User: The target is a type II toxin-antitoxin system RelE/ParE family toxin from Lactobacillus gasseri.

Target sequence: MSYLKKNCKKIIDRLDEFSAASNLSEIPSDPPPRCHPLTGNLNNKFAVDVSGNYRMIFEGYDKNDKLSIKKSEIVTIQIVAIDDYH

Starting nanobody, numbered sequentially along the chain: QVQLVESGGGLVQAGGSLRLACIASGRTFSDLSMAWFRQAPGKEREFVAAISATGGTPYYGESVKGRFTISRDNAKNTVYLQMNRLKPEDTAVYFCAADRGGNIINKYPELWDFWGQGTQVTVSS

Predicted starting complex, target first:
């Protein structure tokens, strides 16, 4: 059974939080959801916790459809992965 | 809550073009993220393209990037998929999908709330 089917409610809760926000700065960096930038080979991406060891990884885009790393500019997100972050 | 009706499918020769349309009703279209998925026989549903409501930000699956263009017309409550340089492997039922999170796009079918019934696209050699 896929992770998405098993954990759909928690994923939907995170999506509802994003949908209600005007920009990414409204999503708390404190747990939960612990919205934070990633580093290394995932620089320019963000993550939020979903459940247990799983996270949602995404990119942010400003109102001009350009990739942004500034939370206050980010009005659209693209979910890149929902994965286990061992 | 949202009804989605696809049109524009059909038979086309390889190298040809088609434009799919999907008309949405039942909820304010300008608040919805919109997507296209496709499913060939015996395969899982594959992400094709998505477009956000908030910025009109488009995203494409790797197999269609550069050949397909997603666009939206909020005045007509319609999302389009322009398909160019079609290949036999593009043959599938194409589904329109929508989600109330207009600032969110993604490739996961499980995360899209509303679905059309699909339109068949067949690309012959």
């Amino acid at each position: 059974m896929s992770y998405l089917k098993k954990n759909c409610k928690k994923i939907i809760d995170r999506l509802d939080e994003f949908s209600a926000a005007s920009n990414l700065s409204e999503i708390p960096s404190d747990p939960p959801p612990r919205c934070h930038p990633l580093t290394g080979n995932l620089n320019n991406k963000f993550a939020v916790d979903v459940s247990g060891n799983y996270r949602m990884i995404f990119e942010g885009y400003d109102k001009n459809d350009k990739l942004s790393i500034k939370k206050s500019e980010i009005v659209t997100i693209q979910i890149v992965a929902i994965d286990d972050y061992h | 809550q949202v009804q989605l009706v696809e049109s524009g499918g059909g038979l086309v020769q390889a190298g040809g073009s088609l434009r799919l349309a999907c008309i949405a009703s039942g909820r304010t279209f300008s608040d919805l993220s919109m997507a296209w998925f496709r499913q060939a026989p015996g395969k899982e549903r594959e992400f094709v393209a998505a477009i956000s409501a908030t910025g009109g930000t488009p995203y494409y699956g790797e197999s269609v990037k550069g050949r397909f263009t997603i666009s939206r017309d909020n005045a007509k409550n319609t999302v389009y998929l322009q398909m160019n340089r079609l290949k036999p492997e593009d043959t599938a039922v194409y589904f329109c999908a929508a989600d109330r999170g207009g600032n969110i796009i993604n490739k996961y079918p499980e995360l899209w709330d509303f679905w059309g019934q699909g339109t068949q696209v067949t690309v012959s050699s």

All structures and binding effects here come from computation rather than measurement.

What happens in a mutant with N103M and L111I, both in CDR3?

Advisor: Predicted binding is much weaker. In the starting design, our baseline, Asn103 hydrogen-bonds to the target's backbone at Phe18 and Ile77, while Leu111 rests against target Ile11 and Leu15. Methionine gives up the polar amide and isoleucine shifts a branch, but the mutant has no reliable pose to show which matters.

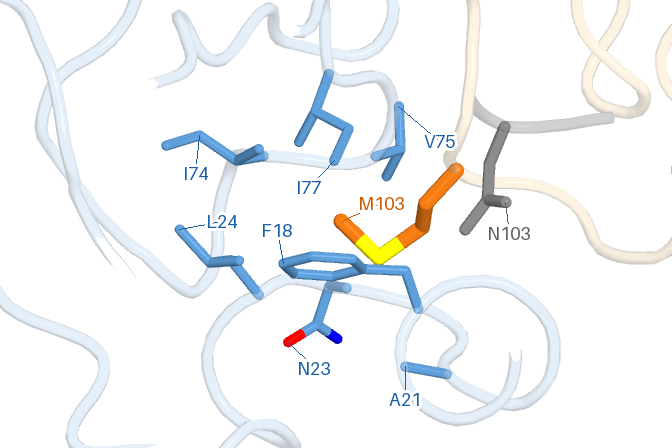
N103M near target Phe18 and Ile77, with the old side chain gray, the new one orange and target residues blue. Throughout, dashed lines are the polar contacts of just the one model drawn; some don't hold up in repeat predictions, and the text doesn't count them.

User: How about I104A with N106L?

Advisor: This pair is expected to reduce affinity sharply. The binder's Ile104 sits among target Leu15, Phe18, Ile77 and Ile79, and its Asn106 also meets Ile79. Alanine would probably leave that hydrophobic patch underfilled, though the mutant's placement is uncertain and Leu106 may contribute.

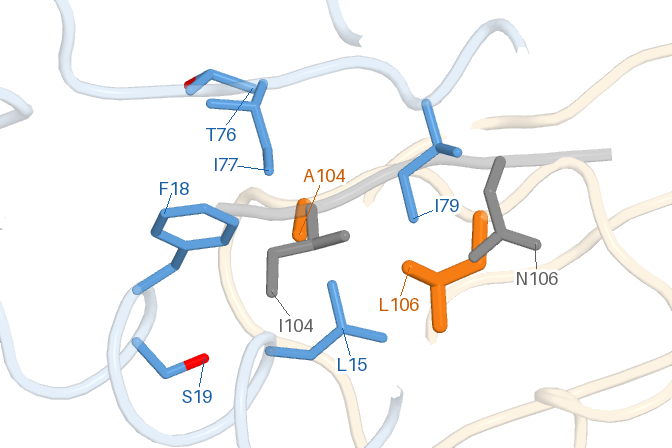
I104A and N106L beside target Leu15, Phe18, Ile77 and Ile79.

User: What do G101K and Y108S do?

Advisor: They bring a large predicted loss, with no dependable binding geometry. The binder's Gly101 only grazes target Ser19, but Tyr108 lies against target Leu4, Ile79 and Ile82 and hydrogen-bonds to the Ile82 backbone. Losing the ring is a plausible cause, although the lysine's effect cannot be separated.

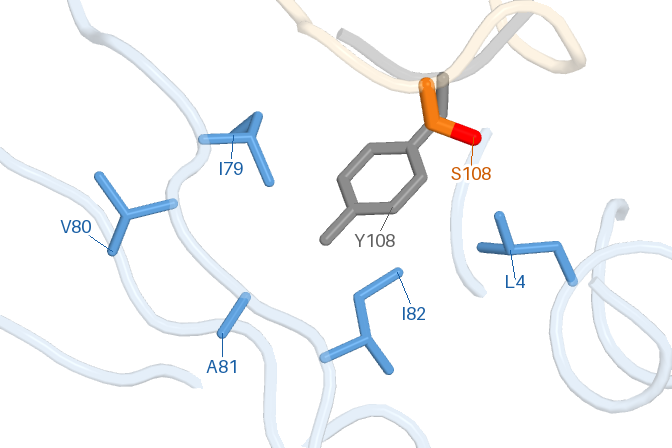
Y108S among target Leu4, Ile79 and Ile82.

User: And Y108F together with E110L?

Advisor: Predicted binding is about the same, so neither change is kept. The binder's Phe108 loses the hydrogen bond but still touches target Leu4 and Ile79, and now Val80 and Ala81. Leu110 retains the glutamate's contact with target Leu4 and adds Lys5. The tyrosine hydroxyl may be dispensable, or the leucine may compensate.

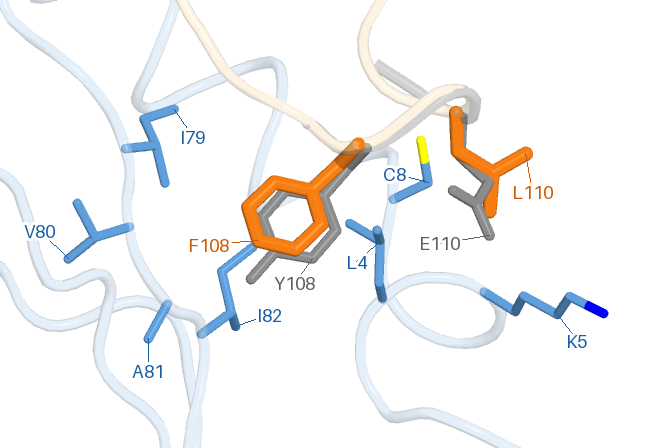
Y108F and E110L with target Leu4, Lys5, Ile79, Val80 and Ala81.

User: What about R100K alone?

Advisor: The modelled interaction gets stronger, and this mutant becomes the baseline. The binder's Arg100 forms a salt bridge with target Asp16, whereas Lys100 keeps the charge but hardly reaches that residue. The contacts do not explain the gain.

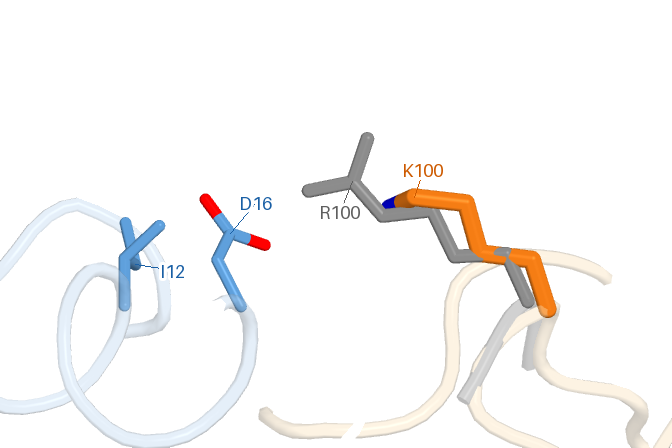
R100K near target Ile12 and Asp16.

User: In CDR2, how do T54I and T57S fare?

Advisor: They are expected to hurt. The binder's Thr54 hydrogen-bonds to target Thr76, which isoleucine merely brushes, having no hydroxyl to offer. Ser57 preserves the hydrogen bonds to target Asp65 but loses threonine's contact with Tyr61, presumably for want of a methyl group. Either loss could matter.

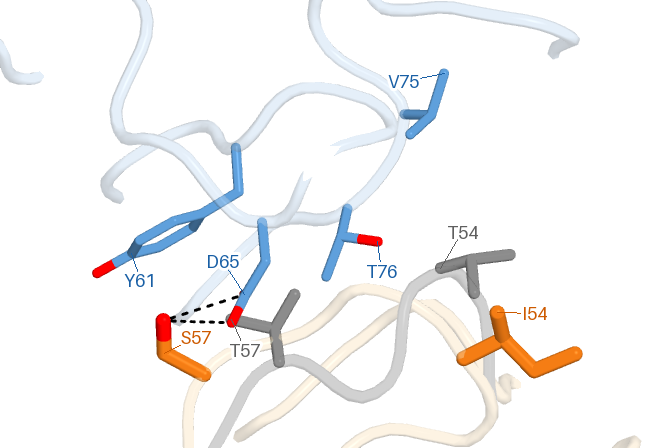
T54I and T57S with target Tyr61, Asp65 and Thr76.

User: What does N103L do by itself?

Advisor: Predicted binding is far weaker, and the complex can no longer be modelled with confidence. Leucine is close to asparagine in size, but its side chain cannot hydrogen-bond to the backbone of target Phe18. That suggests the polar amide matters at this binder position.

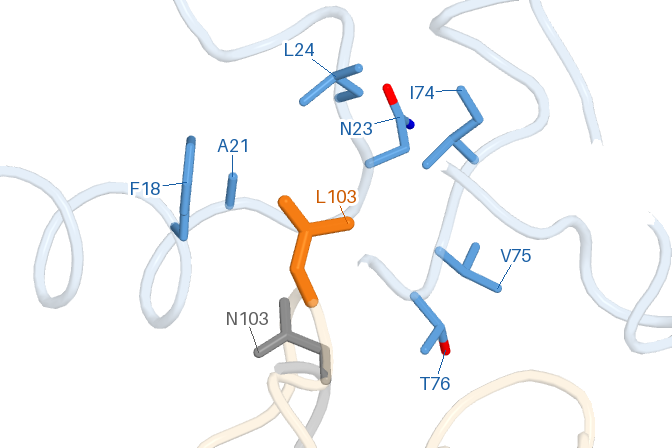
N103L near target Phe18, Ala21 and Val75.

User: Next, I104M with N106R?

Advisor: A large loss is predicted. Flexible methionine replaces the binder's branched Ile104 in the patch around target Leu15 and Phe18, while Arg106 would bring a charge toward the nonpolar target Ile79. Either could be a poor fit, but no trustworthy pose emerges.

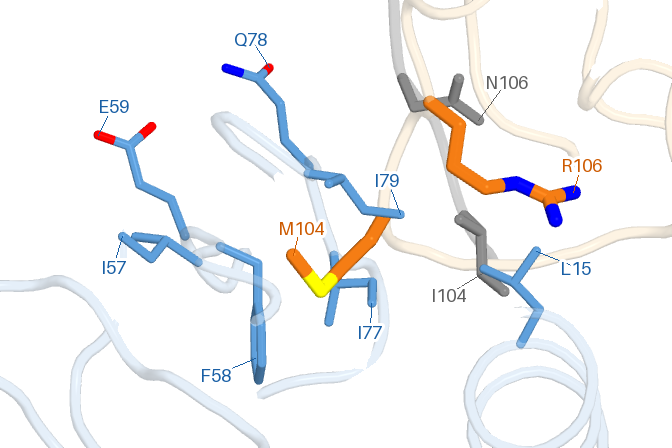
I104M and N106R overlaid on the baseline pose, near target Leu15, Ile77 and Ile79.

User: What if N103W is combined with I104R?

Advisor: The modelled interaction gets much weaker, and the binder's position is unresolved. A bulky ring replaces the amide that bonds to target Phe18, and arginine takes the spot among target Leu15, Phe18, Ile77 and Ile79. Burying a charge there is probably costly, though the changes are not separated.

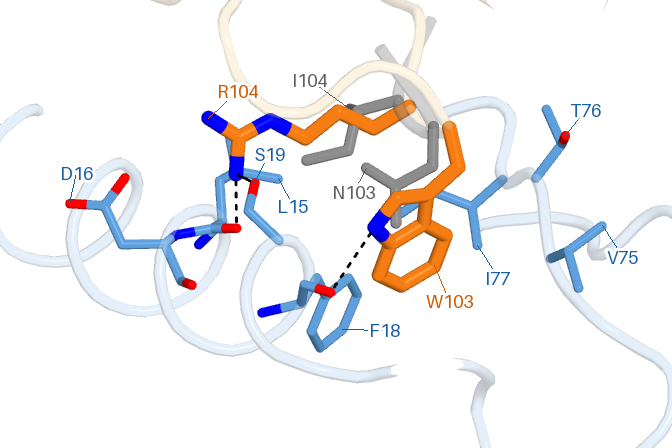
N103W and I104R beside target Leu15, Phe18 and Ile77.

User: Back in CDR2, what is the effect of G55R?

Advisor: It is expected to reduce affinity greatly. The binder's Gly55 has only glancing contact with target Lys63 and Asp65. Arginine leans on Lys63 and hydrogen-bonds to its backbone, but binder Thr54 loses its bond to target Thr76, and binder Thr57 leaves target Tyr61. The added side chain seems to displace the loop.

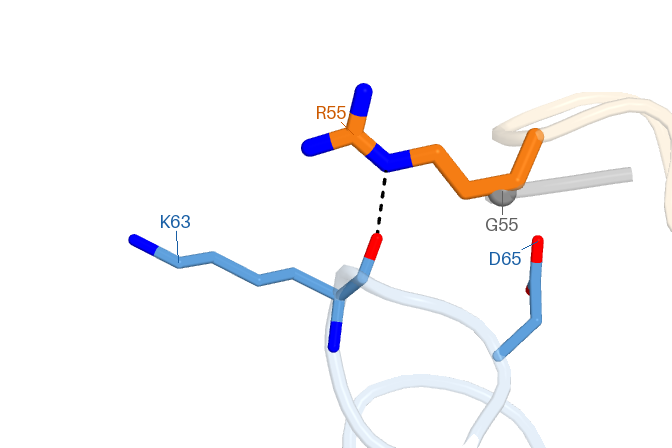
G55R beside target Lys63 and Asp65.

User: How does N103R with I104L compare?

Advisor: Predicted binding is much weaker. The binder's Arg103 hydrogen-bonds to the target backbone at Phe18, Ser19, Ala21, Ser22 and Val75, but Leu104 lacks the isoleucine's contact with Phe18. CDR2 also rearranges, making new bonds to target Asp65 while losing those from Thr54 to target Thr76 and from the Thr57 side chain to Asp65. Extra hydrogen bonds apparently do not offset the altered fit.

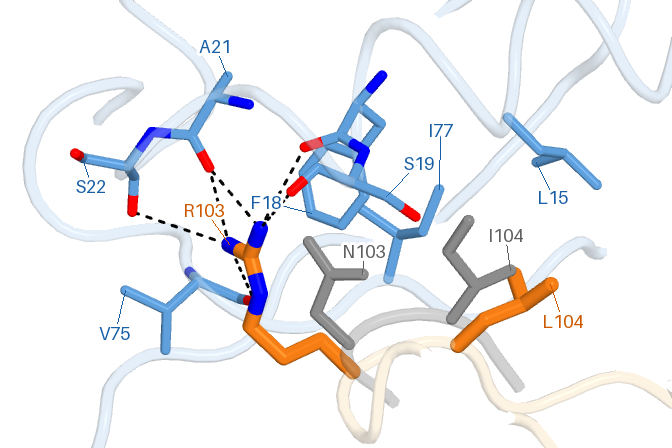
N103R and I104L with target Leu15, Phe18, Ser19, Ala21, Ser22 and Val75.

User: And T57D plus L111W?

Advisor: These are expected to hurt badly. The binder's Thr57 hydrogen-bonds to target Asp65, so aspartate would put like charges together. Tryptophan may also be too large where binder Leu111 meets target Leu15. Both ideas are tentative, since the mutant has no reliable pose.

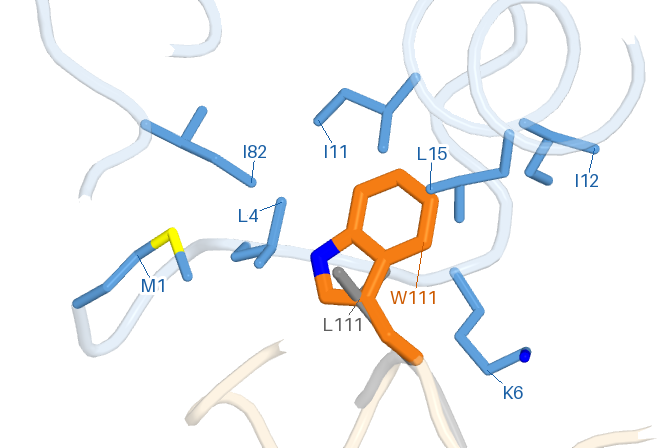
L111W overlaid on the baseline pose, near target Ile11, Ile12 and Leu15.

User: What comes of G55H with I104L?

Advisor: The result is a large predicted loss, with no convincing placement. Histidine adds bulk at binder position 55, as arginine did, and Leu104 reshapes the contact with the target's Leu15 and Phe18 patch. Each echoes an earlier mutant with weaker predicted binding, so neither can be singled out.

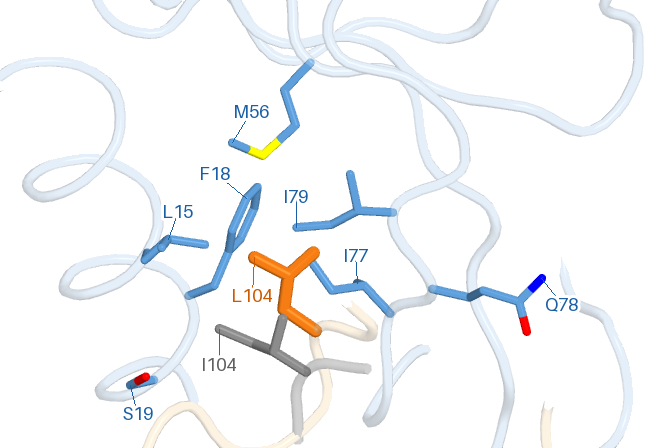
I104L overlaid on the baseline pose, among target Leu15, Phe18, Ile77 and Ile79.

User: What about Y59R and E110I?

Advisor: Predicted affinity falls steeply. The binder's Tyr59, in CDR2, lies against target Gln78, and Glu110 touches target Leu4. Since leucine at 110 was tolerated alongside Y108F, losing the Tyr59 ring is the likelier cause, but the model is too uncertain to show it.

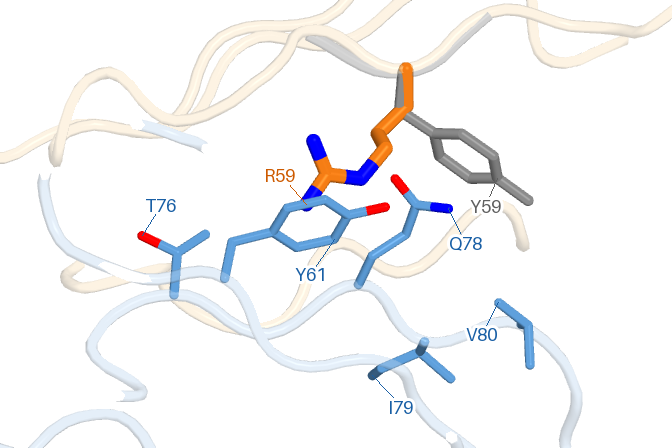
Y59R overlaid on the baseline pose, near target Tyr61, Gln78 and Ile79.

User: Suppose the changes are Y59F and Y108G?

Advisor: The modelled interaction gets far weaker, and no pose is credible. The binder's Phe59 retains a ring for target Gln78, while Gly108 removes the whole side chain that meets target Leu4, Ala81 and Ile82. Together with the serine and phenylalanine mutants, this suggests that 108 needs its ring, although all came with second changes.

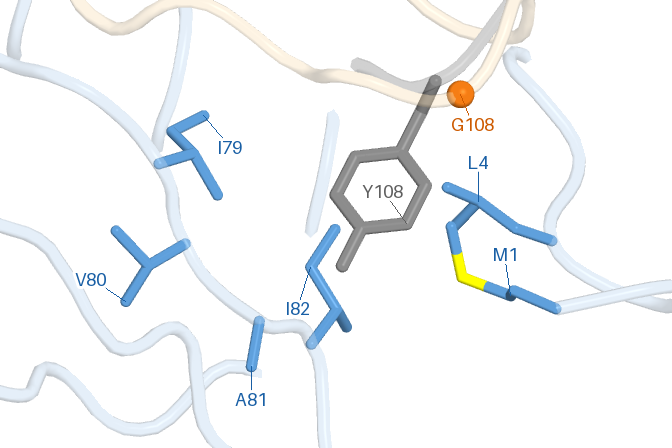
Y108G overlaid on the baseline pose, near target Leu4, Ala81 and Ile82.

User: How do I105V and K107P turn out?

Advisor: They are expected to enhance affinity, and both join Lys100 in the baseline. Like isoleucine, the binder's Val105 pairs its backbone with target Ile77 and Ile79 and touches Gln78. Pro107 skims target Ile79, where lysine skimmed Val80, and may stiffen the loop, though neither change is isolated.

Elsewhere, binder Tyr59 gains a hydrogen bond to the target's Ile79 backbone, and binder Asn103 trades its bond to target Phe18 for bonds to Ser19 and Val75. Binder Thr57 loses its backbone bond to target Asp65.

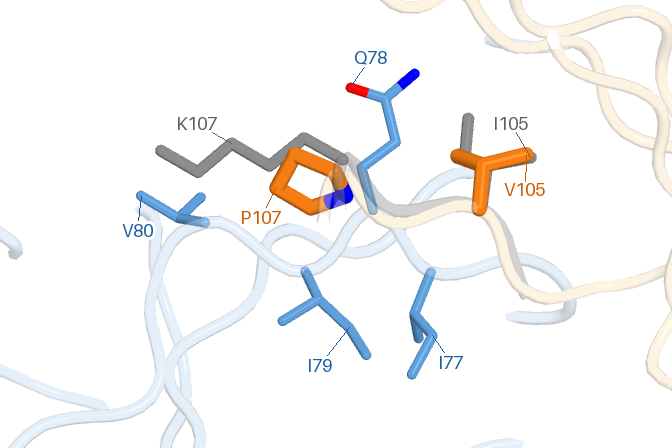
I105V and K107P along target Ile77, Gln78, Ile79 and Val80.

User: What happens with G101R and E110Q?

Advisor: Predicted binding is much stronger, and this mutant is the new baseline. Where glycine scarcely reached target Ser19, the binder's Arg101 lies along Leu15 and Ser19 and forms a salt bridge with Asp16. It displaces a bridge that binder Lys100 makes in the preceding baseline, and binder Asn103 lets go of Ser19. Gln110 keeps the contact with target Leu4. The arginine's mix of packing and charge pairing is an attractive explanation, but removing the glutamate's charge may also contribute.

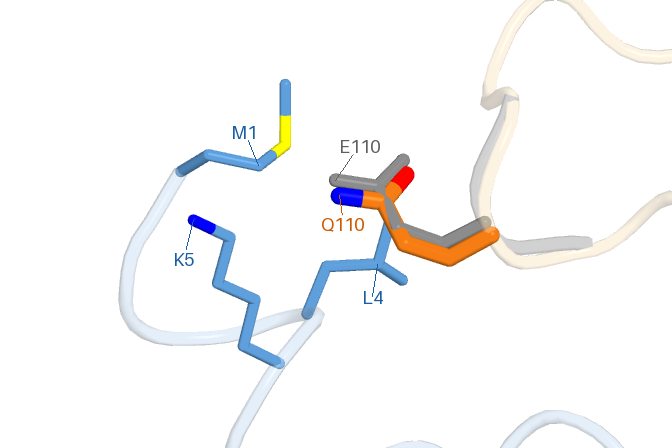
E110Q near target Met1, Leu4 and Lys5.

User: And R101K with N103W?

Advisor: That gives a large predicted loss. The binder's Lys101 keeps target Asp16 and Leu15 but loses Ser19. Trp103 spreads across target Phe18, Ala21, Asn23, Leu24 and Val75 through Ile77, and binder Ser52 and Thr54 gain hydrogen bonds. However, binder Pro58, Tyr108 and Leu111 lose their contacts with target Gln78, Ala81 and Leu15, respectively. The large ring may be shifting the whole binder.

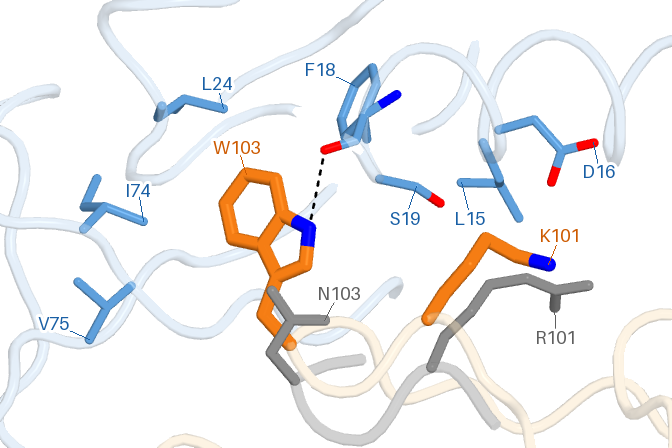
R101K and N103W with target Leu15, Asp16, Phe18, Ser19, Leu24 and Val75.

User: What do R101H and L111V do?

Advisor: They are expected to reduce affinity. The binder's His101 still touches target Leu15 and Ser19 but offers Asp16 only a hydrogen bond, and binder Lys100 resumes the salt bridge. The shorter Val111 meets target Ile12 instead of Ile11 and Leu15. CDR2 also loses hydrogen bonds to target Gln78 and Ile79. Either change could account for the loss.

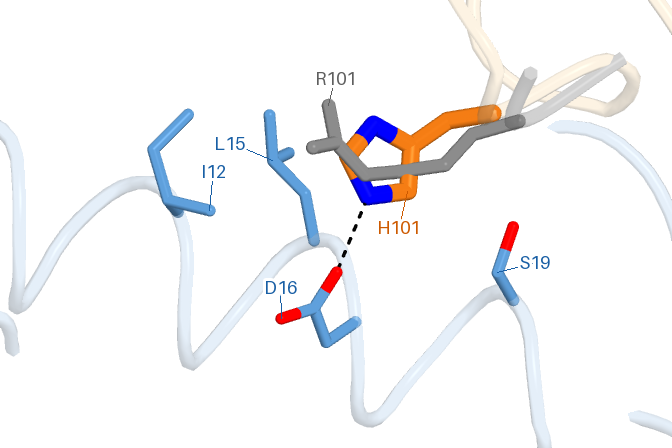
R101H near target Ile12, Leu15, Asp16 and Ser19.

User: Which design is best overall, and what does this target want from a binder?

Advisor: The best carries R100K, G101R, I105V, K107P and E110Q. Its predicted binding is much stronger than the starting design's, and its interface is modelled with confidence.

Final sequence: QVQLVESGGGLVQAGGSLRLACIASGRTFSDLSMAWFRQAPGKEREFVAAISATGGTPYYGESVKGRFTISRDNAKNTVYLQMNRLKPEDTAVYFCAADKRGNIVNPYPQLWDFWGQGTQVTVSS

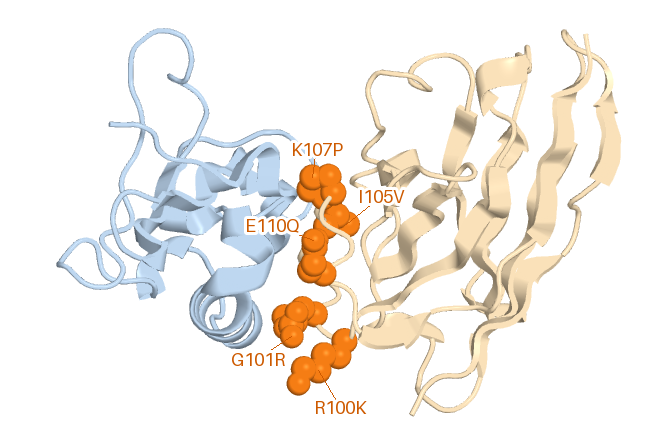
The final complex, with the target pale blue, the binder pale orange and side chains that differ from the start as orange spheres.

The predictions favor a CDR3 that pairs its backbone, at 103 and 105, with the target strand at Ile77 and Ile79. On the binder, they favor compact, polar Asn103, with Ile104 filling the patch of target Leu15, Phe18, Ile77 and Ile79. An aromatic ring at binder 108 suits target Leu4 and its neighbors in the interface, and Leu111 suits target Ile11 and Leu15. A long, positive side chain at binder 101, arginine in the best design, reaches target Asp16. Valine at 105 with proline at 107 is favored as a pair, and 110 accepts uncharged residues. In CDR2, the favored arrangement keeps Gly55, with Thr57 against target Tyr61 and Tyr59 against target Gln78.

The predictions argue against leucine at binder 103 and arginine at 55, each tested alone. With less certainty, because the changes came in pairs, they disfavor bulky residues at 103, replacing Ile104 or Leu111, removing the ring at 59 or 108, and placing an acid beside target Asp65.